Client: The target is the Rho-binding antiterminator from Flammeovirga.

Target sequence: MSENKNYKPIACATYDQYEIWAMHGTLLHFQLKNREIEAKIKTLIVEEKVEYAVLDNTEKVRLDEIVEVKEVKI

Starting nanobody: QVQLQESGGGLVQAGGSLRLSCAASGSTVSEALMTWYRQAPGKQREWVATMTLSGRTYYASSVEGRFTLSRDNAKNTVYLQMNSLKPEDTAVYYCNLWRSGASYWGQGTQVTVSS

Predicted complex (target, then binder):
């Protein structure tokens, strides 16, 4: 588990994009350092000053651990 | 209980302007994504514009440069200023509030643009 005290907030415009994707239920491909996830964002939350995406696969992912995000074309 | 009330729709000639309002209660507009959608008869609902919590605004390409979102936090209201209206803008316009995974919708307001 990542340490919360080393979290660096992401840029406001990037956070806006995540919120818009969550609102629209967009299917996304997330590239993390060591793995990939294909999921929709259910909501964003802040816990102890750490920003997370809560995914529809039940995972909670720190926004600062996401390397790249792309919309999945269906 | 979140409620949204749209107003300001009506009949206007092409090239004219209208200002739509969405007054919210039960939630604070500056703490949510505030979005306008529109739906013309026989068409799917179309995204028009979104204001995020930071106050940044984003527009569909079909309205960019003509429509402007703004917010009055004291009145808990968002506005859609619609300029240079075209017959293609004719639709029911809906306000949406999105917060914490939940959407809330107004009843819609009709905008009709005549040639």
């Amino acid at each position: 588990m990542s340490e919360n005290k080393n979290y660096k907030p992401i840029a406001c415009a990037t956070y806006d994009q995540y919120e818009i994707w969550a609102m629209h239920g967009t299917l996304l491909h997330f590239q993390l350092k060591n793995r990939e996830i294909e999921a929709k964002i259910k909501t964003l939350i802040v816990e102890e000053k750490v920003e997370y995406a809560v995914l529809d696969n039940t995972e909670k992912v720190r926004l600062d651990e996401i390397v790249e995000v792309k919309e999945v074309k269906i | 209980q979140v409620q949204l009330q749209e107003s300001g729709g009506g009949l206007v000639q092409a090239g004219g302007s209208l200002r739509l309002s969405c007054a919210a209660s039960g939630s604070t507009v500056s703490e949510a994504l505030m979005t306008w959608y529109r739906q013309a008869p026989g068409k799917q609902r179309e995204w028009v514009a979104t204001m995020t919590l930071s106050g940044r605004t984003y527009y569909a390409s079909s309205v960019e440069g003509r429509f402007t979102l703004s917010r009055d936090n004291a009145k808990n209201t968002v506005y859609l200023q619609m300029n240079s209206l075209k017959p293609e803008d004719t639709a029911v316009y809906y306000c949406n509030l999105w917060r914490s995974g939940a959407s809330y919708w107004g009843q819609g307001t009709q905008v009709t643009v005549s040639s």

Consultant: None of these binders has been made or tested, so all structures and binding outcomes are computed predictions.

Client: The first mutant changes leucine 33 to isoleucine in the binder's CDR1, numbering sequentially along each chain. Leu33 rests against the target's Glu19, Ile20 and Met23. Will the target be bound less tightly?

Consultant: Yes, less tightly, the prediction says, and no reliable pose emerges. Isoleucine branches nearer the backbone, which may fit this patch poorly.

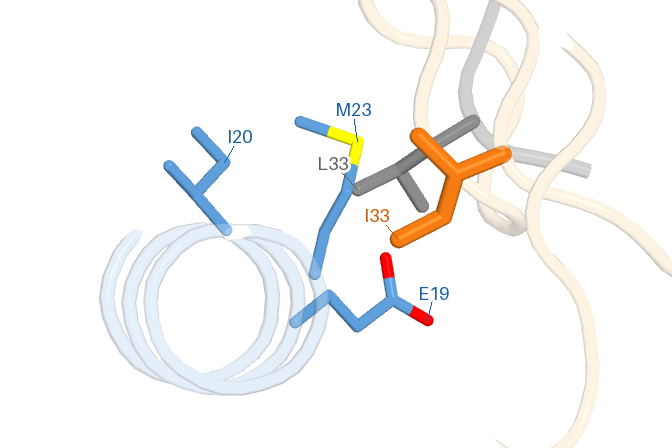
Leucine 33 to isoleucine near target Glu19, Ile20 and Met23, with the old side chain gray, the new one orange and target residues blue. The close-ups each come from a single predicted structure, whose polar contacts are dashed; a bond that most other predictions lack is treated as absent in the text.

Client: Thr28 in CDR1 has no lasting contact with the target. Does threonine 28 to aspartate leave affinity intact?

Consultant: Yes, predicted affinity is intact. Asp28 finds no steady partner either, which probably explains why the charge is tolerated. The starting design remains the parent.

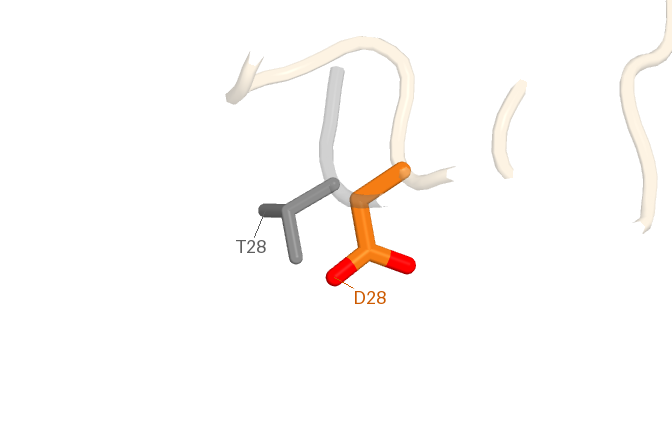
Threonine 28 to aspartate, with no target residue close enough to draw.

Client: I'm tempted to drop the mutant combining threonine 50 to serine and threonine 52 to isoleucine in CDR2 with asparagine 96 to aspartate and serine 100 to methionine in CDR3. Thr52 hydrogen-bonds to target Asp16, Thr50 and Asn96 graze target Met23, and Ser100 grazes target Thr43. Would I miss a better binder?

Consultant: No, drop it; predicted binding declines sharply. Without a dependable pose, I can't divide the blame among the four edits.

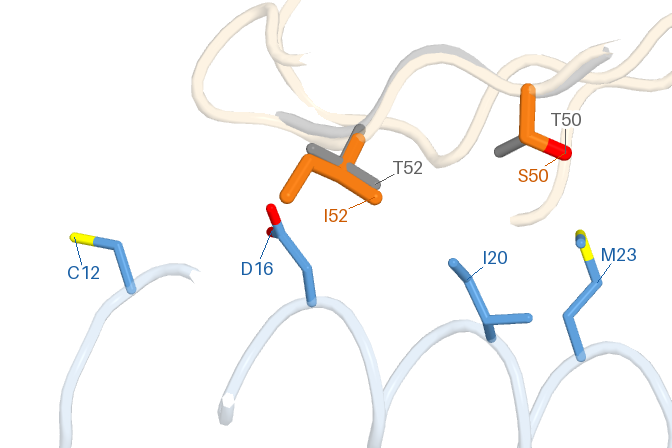
Threonine 52 to isoleucine and threonine 50 to serine, overlaid on the parent's pose near target Cys12, Asp16, Ile20 and Met23.

Client: Arg56 in CDR2 forms a salt bridge with target Asp16. Will binding loosen after arginine 56 to valine?

Consultant: Yes, it is expected to loosen, and the binder's placement becomes uncertain. A short, neutral valine cannot pair with that carboxylate, which is the likely cost.

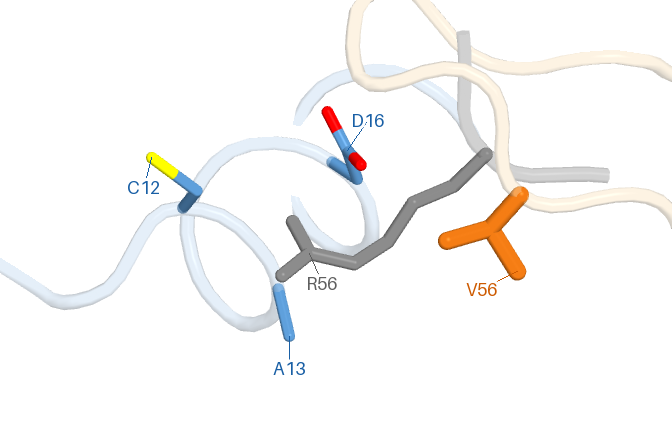
Arginine 56 to valine near target Cys12, Ala13 and Asp16.

Client: Binder Thr50 only brushes target Met23. Does affinity survive threonine 50 to leucine?

Consultant: No, computed affinity drops steeply, with no trustworthy pose. A light contact need not mean spare room, and leucine may be too bulky here.

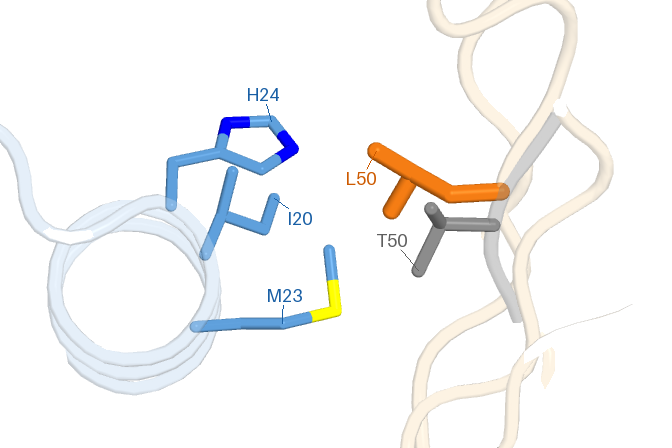
Threonine 50 to leucine beside target Ile20, Met23 and His24.

Client: Next come leucine 53 to arginine in CDR2 and tryptophan 98 to phenylalanine in CDR3. Leu53 just reaches target Glu19, while Trp98 lies against target Ala22 and Met23. Would skipping this pair cost me a better binder?

Consultant: No, it is predicted to bind about the same, so the parent stays. Arg53 gains a salt bridge to target Glu19 and a hydrogen bond to target Tyr15, and Phe98 keeps the tryptophan's partners. The new polar bonds may only repay the cost of shedding water.

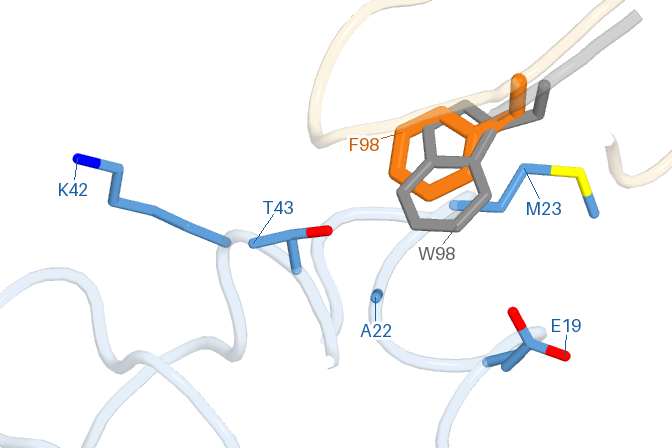
Tryptophan 98 to phenylalanine among target Glu19, Ala22, Met23, Lys42 and Thr43.

Client: Take threonine 50 to serine, arginine 56 to lysine, tyrosine 58 to aspartate and serine 100 to glycine together. Thr50 and Ser100 make marginal contacts, Arg56 pairs with target Asp16, and CDR2's Tyr58 hydrogen-bonds to that aspartate while covering target Ile20. Will the target be held less tightly?

Consultant: Yes, far less tightly in the prediction, which offers no convincing pose. Putting a negative charge near target Asp16 is a plausible cause, though this mutant doesn't isolate it.

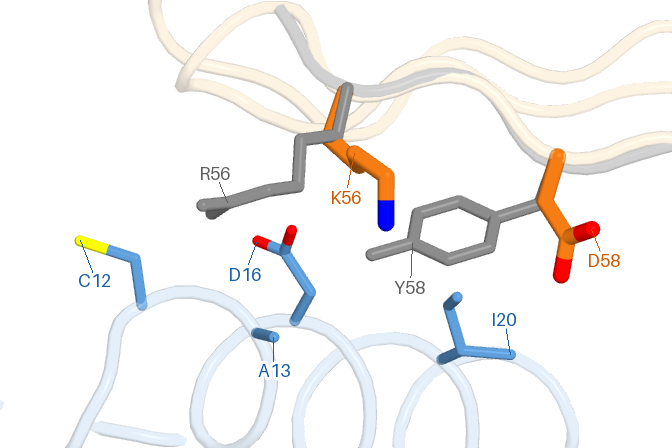
Tyrosine 58 to aspartate and arginine 56 to lysine, overlaid on the parent's pose near target Cys12, Ala13, Asp16 and Ile20.

Client: Now threonine 28 to aspartate, leucine 53 to arginine and tryptophan 98 to phenylalanine return, joined by threonine 52 to valine. Thr52 both touches and hydrogen-bonds to target Asp16. Is affinity unchanged?

Consultant: No, predicted affinity actually increases, and this becomes the parent. Val52 still leans on target Asp16 without the hydrogen bond, Arg53 pairs with target Glu19, Phe98 covers target Ala22 and Met23, and Asp28 has no steady partner. The other edits were neutral earlier, which points toward valine, a nonpolar match for threonine's shape, but the gain may need the combination.

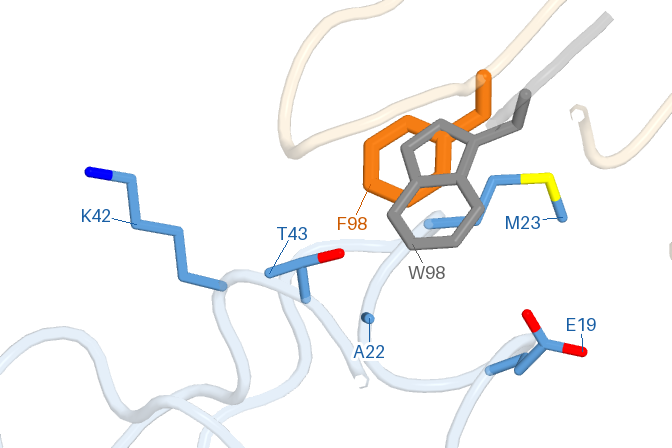
Tryptophan 98 to phenylalanine, shown with target Glu19, Ala22, Met23, Lys42 and Thr43.

Client: I'm inclined to omit phenylalanine 98 to glycine, which removes the ring over target Ala22 and Met23. Would I overlook an improvement?

Consultant: No, omit it; modelled binding declines. Gly98 hardly reaches Met23, and binder Tyr58 loses its contact with target Ile20. Binder Arg53 engages target Glu19 more closely, but apparently that cannot replace the ring's nonpolar surface.

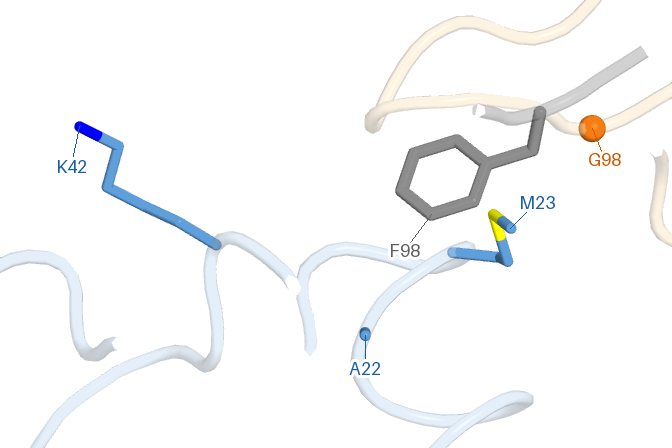
Phenylalanine 98 to glycine near target Ala22, Met23 and Lys42.

Client: Gly101 in CDR3 skims target Lys42 and Thr43. Will binding weaken after glycine 101 to tyrosine?

Consultant: Yes, it is predicted to weaken. Tyr101 does settle against Lys42, so the contacts don't explain the loss. Perhaps the loop needs glycine's flexibility.

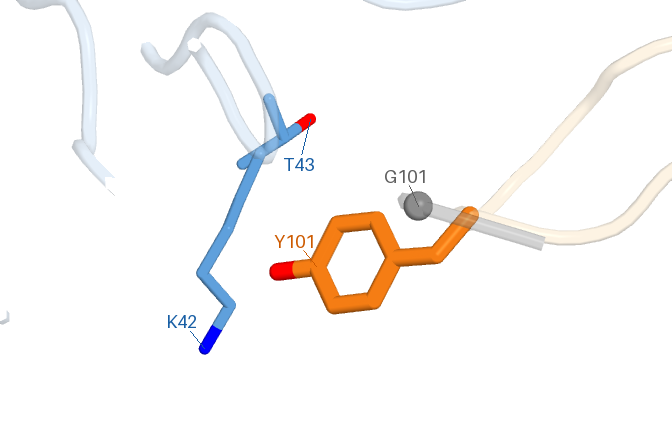
Glycine 101 to tyrosine beside target Lys42 and Thr43.

Client: Thr35 in CDR1 presses on target Met23, as does binder Phe98. Does threonine 35 to methionine with phenylalanine 98 to leucine preserve affinity?

Consultant: No, expected affinity falls a long way, and the pose is unresolved. Crowding at position 35, loss of the ring, or both could be responsible.

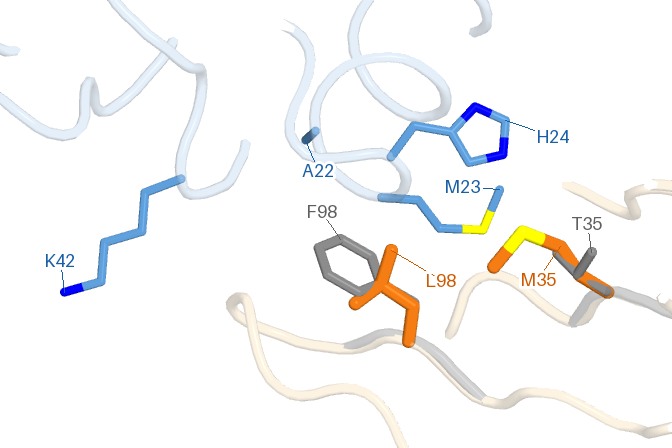
Phenylalanine 98 to leucine and threonine 35 to methionine, overlaid on the parent's pose near target Ala22, Met23, His24 and Lys42.

Client: Ser103 in CDR3 scarcely meets target Met23. If I drop serine 103 to histidine, do I miss a better binder?

Consultant: Yes, keep it; it is predicted to bind far better and becomes the parent. His103 lies against Met23 and hydrogen-bonds to its backbone. Binder Thr50 also closes on Met23, and binder Arg53 bonds to the backbone of target Leu44. A ring offering both surface and a hydrogen bond seems to outweigh two losses: binder Leu33's contact with target Ile20, and framework Tyr37's bond to target His24.

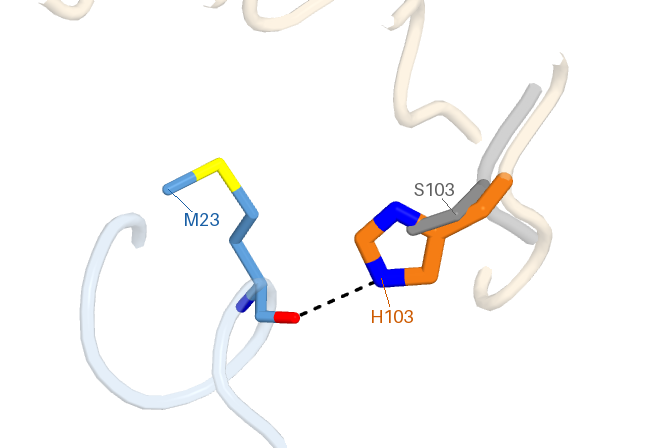
Serine 103 to histidine beside target Met23.

Client: In this parent, Thr35 only grazes target Met23, and Ser100 brushes target Lys42 and Thr43. Will the target be bound less tightly after threonine 35 to alanine plus serine 100 to asparagine?

Consultant: No, more tightly, by prediction, and both edits carry forward. The new residues keep the same faint contacts, while binder Val52 now reaches target Glu19. The interface may settle a little differently, but neither edit can take sole credit.

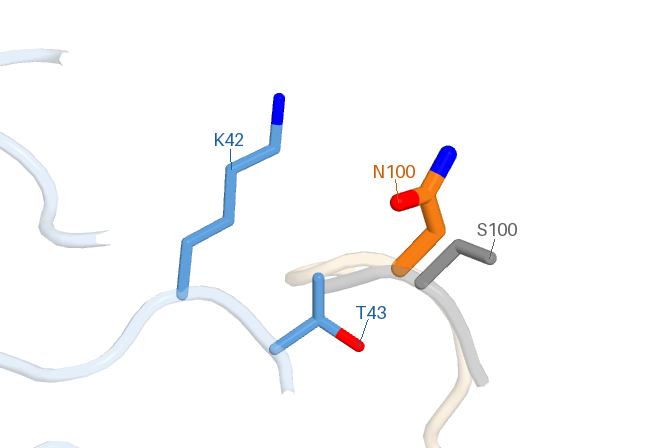
Serine 100 to asparagine near target Lys42 and Thr43.

Client: Consider valine 52 to threonine, arginine 53 to leucine, phenylalanine 98 to tyrosine and asparagine 100 to serine. On the target, Val52 touches Asp16, Glu19 and Ile20, Arg53 holds Glu19 and Leu44, Phe98 covers Ala22 and Met23, and Asn100 skims Lys42 and Thr43. Does affinity hold?

Consultant: No, computed affinity drops. Thr52 regains its hydrogen bond to Asp16, and Tyr98 bonds to the target backbone at Ala22 and Lys42. Leu53 still contacts Glu19, but the salt bridge and the Leu44 bond are gone. Those losses may dominate, and added hydrogen bonds evidently guarantee nothing.

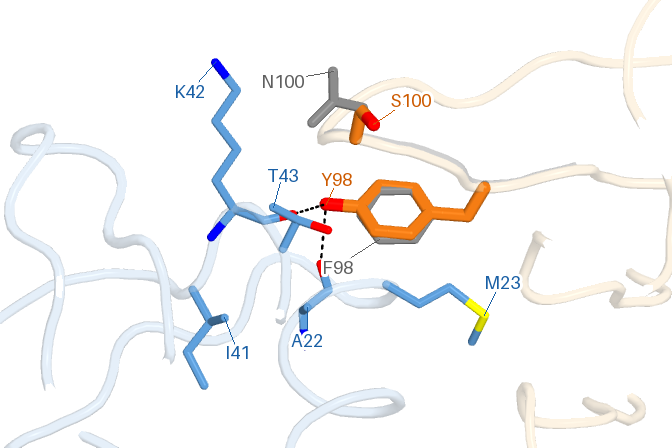
Phenylalanine 98 to tyrosine and asparagine 100 to serine near target Ala22, Met23, Ile41, Lys42 and Thr43.

Client: I might skip arginine 53 to tyrosine, serine 54 to glycine, tyrosine 58 to methionine and glycine 101 to serine. Arg53 pairs with target Glu19, Ser54 grazes target Asp16, Tyr58 bonds to Asp16, and Gly101 shares a backbone hydrogen bond with target Lys42. Would I lose a better binder?

Consultant: No, skip it; predicted binding is much poorer. Tyr53 hardly meets Glu19, and Gly54 has no steady contact. Met58 retains packing without the hydrogen bond, while Ser101 still bonds to Lys42's backbone. Losing polar partners for both acidic target residues probably matters.

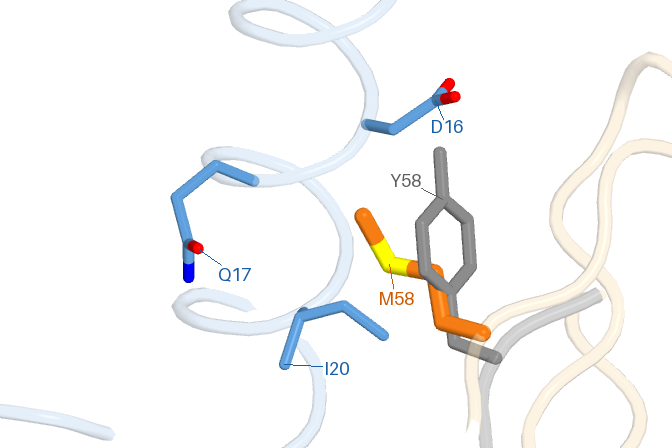
Tyrosine 58 to methionine near target Asp16, Gln17 and Ile20.

Client: What about arginine 53 to phenylalanine with tyrosine 58 to glutamate, replacing those same partners of target Glu19 and Asp16? Will binding be weaker?

Consultant: Yes, much weaker, as modelled. Phe53 rests on Glu19 without pairing its charge, and Glu58 keeps only target Ile20. Binder Gly101 also loses its backbone bond. Repulsion between Glu58 and target Asp16 may compound the missing salt bridge.

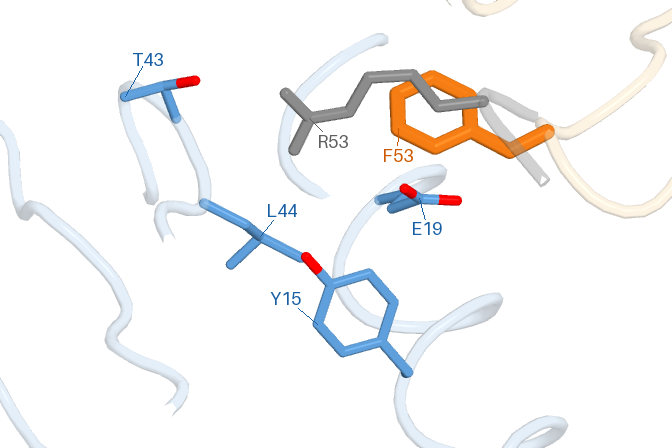
Arginine 53 to phenylalanine among target Tyr15, Glu19, Thr43 and Leu44.

Client: Another mutant combines leucine 33 to tyrosine, tyrosine 58 to threonine, phenylalanine 98 to leucine and asparagine 100 to valine. Leu33 sits against target Glu19 and Met23, Tyr58 and Phe98 flank it on the target helix, and Asn100 makes only glancing contact. Is affinity retained?

Consultant: No, predicted affinity drops heavily, leaving no credible pose. Three packing residues change shape at once, which probably spoils the fit.

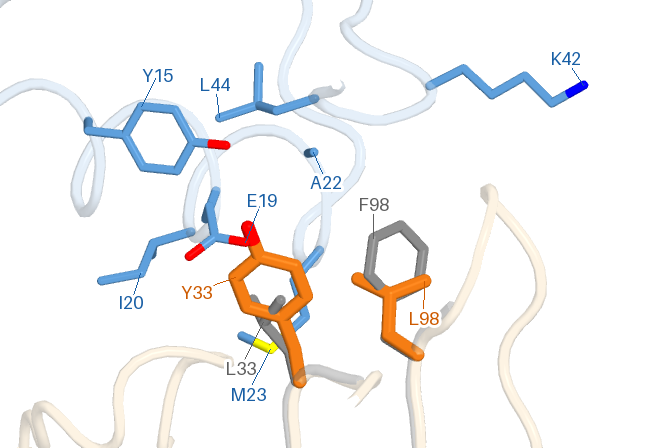
Leucine 33 to tyrosine and phenylalanine 98 to leucine, overlaid on the parent's pose near target Tyr15, Glu19, Ile20, Ala22, Met23, Lys42 and Leu44.

Client: Suppose I leave out aspartate 28 to threonine, alanine 35 to threonine, asparagine 100 to glycine and alanine 102 to valine. Asp28 and Ala102 lack steady contacts, Ala35 brushes target Met23, and Asn100 brushes target Lys42 and Thr43. Am I missing something better?

Consultant: No, leave it out; binding is expected to decline. Thr35 presses on Met23 again, the other edited positions gain no contacts, and binder Val52 loses target Glu19. That mirrors the earlier gain with alanine and hints that position 35 prefers a small residue, though it never changes alone.

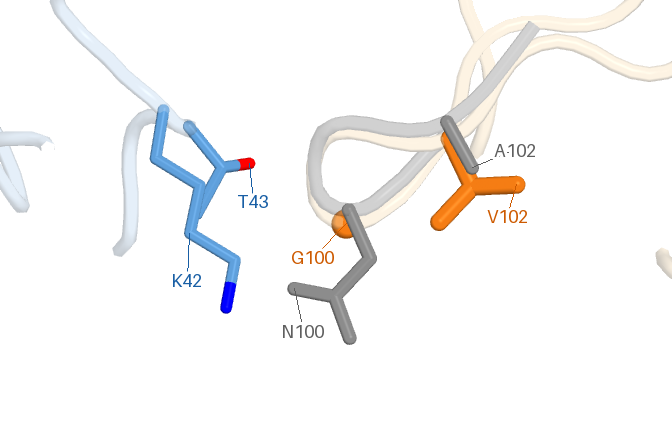
Asparagine 100 to glycine and alanine 102 to valine near target Lys42 and Thr43.

Client: Binder Arg56 lies along target Cys12 and Asp16, keeping its salt bridge, while Asn100 stays peripheral. Will the target be bound less tightly after arginine 56 to lysine with asparagine 100 to valine?

Consultant: Yes, less tightly, according to the prediction. Lys56 scarcely reaches Asp16, binder Val52 loses its packing there, and Val100 remains peripheral. Arginine's reach and broad charged tip probably matter, although the valine could contribute.

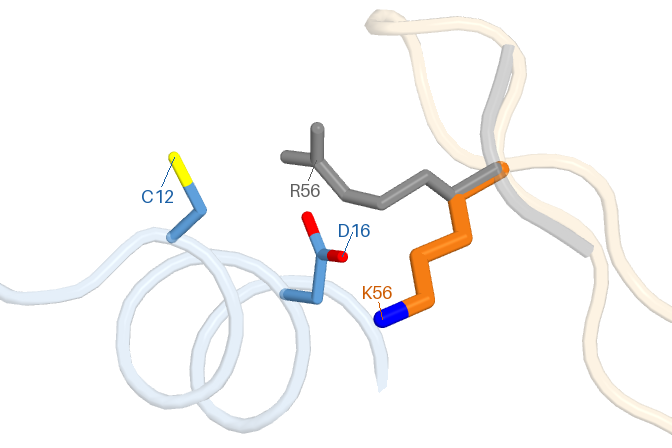
Arginine 56 to lysine near target Cys12 and Asp16.

Client: Which design comes out best overall?

Consultant: The current parent, predicted to bind far better than the start, with a confidently modelled interface. It carries Asp28, Ala35, Val52, Arg53, Phe98, Asn100 and His103.

Final sequence: QVQLQESGGGLVQAGGSLRLSCAASGSDVSEALMAWYRQAPGKQREWVATMVRSGRTYYASSVEGRFTLSRDNAKNTVYLQMNSLKPEDTAVYYCNLFRNGAHYWGQGTQVTVSS

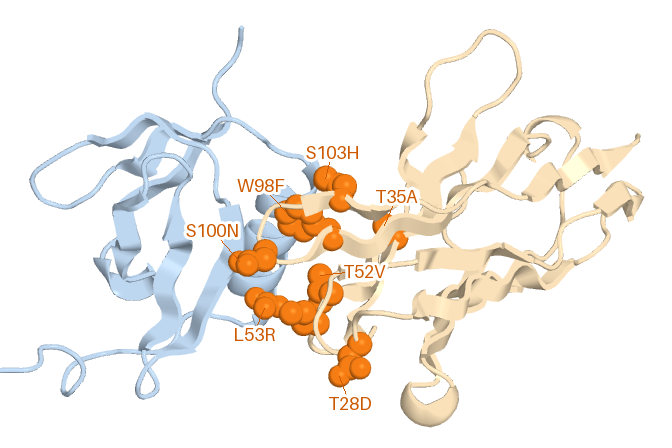
The final complex, with the target pale blue, the binder pale orange and side chains that differ from the start as orange spheres.

Client: So what does this target want from a binder?

Consultant: The predictions favor charged and polar partners for its acidic helix face, supplied by CDR2: Arg56 and Tyr58 for target Asp16, and Arg53 for target Glu19. A compact Val52 fits against both acids and target Ile20.

They also favor enclosing target Met23 with binder Leu33, Thr50, an aromatic ring at 98 and especially His103, the clearest gain from a single edit. At the edges, framework Trp47 meets target His24, and binder Gly101 bonds to the backbone of target Lys42.

On the binder, they argue against isoleucine at 33, bulk at 50 or 101, and stripping away Arg56 or the ring at 98. Less directly, because those edits come in combinations, they discourage a large residue at 35 and an acidic one at 58.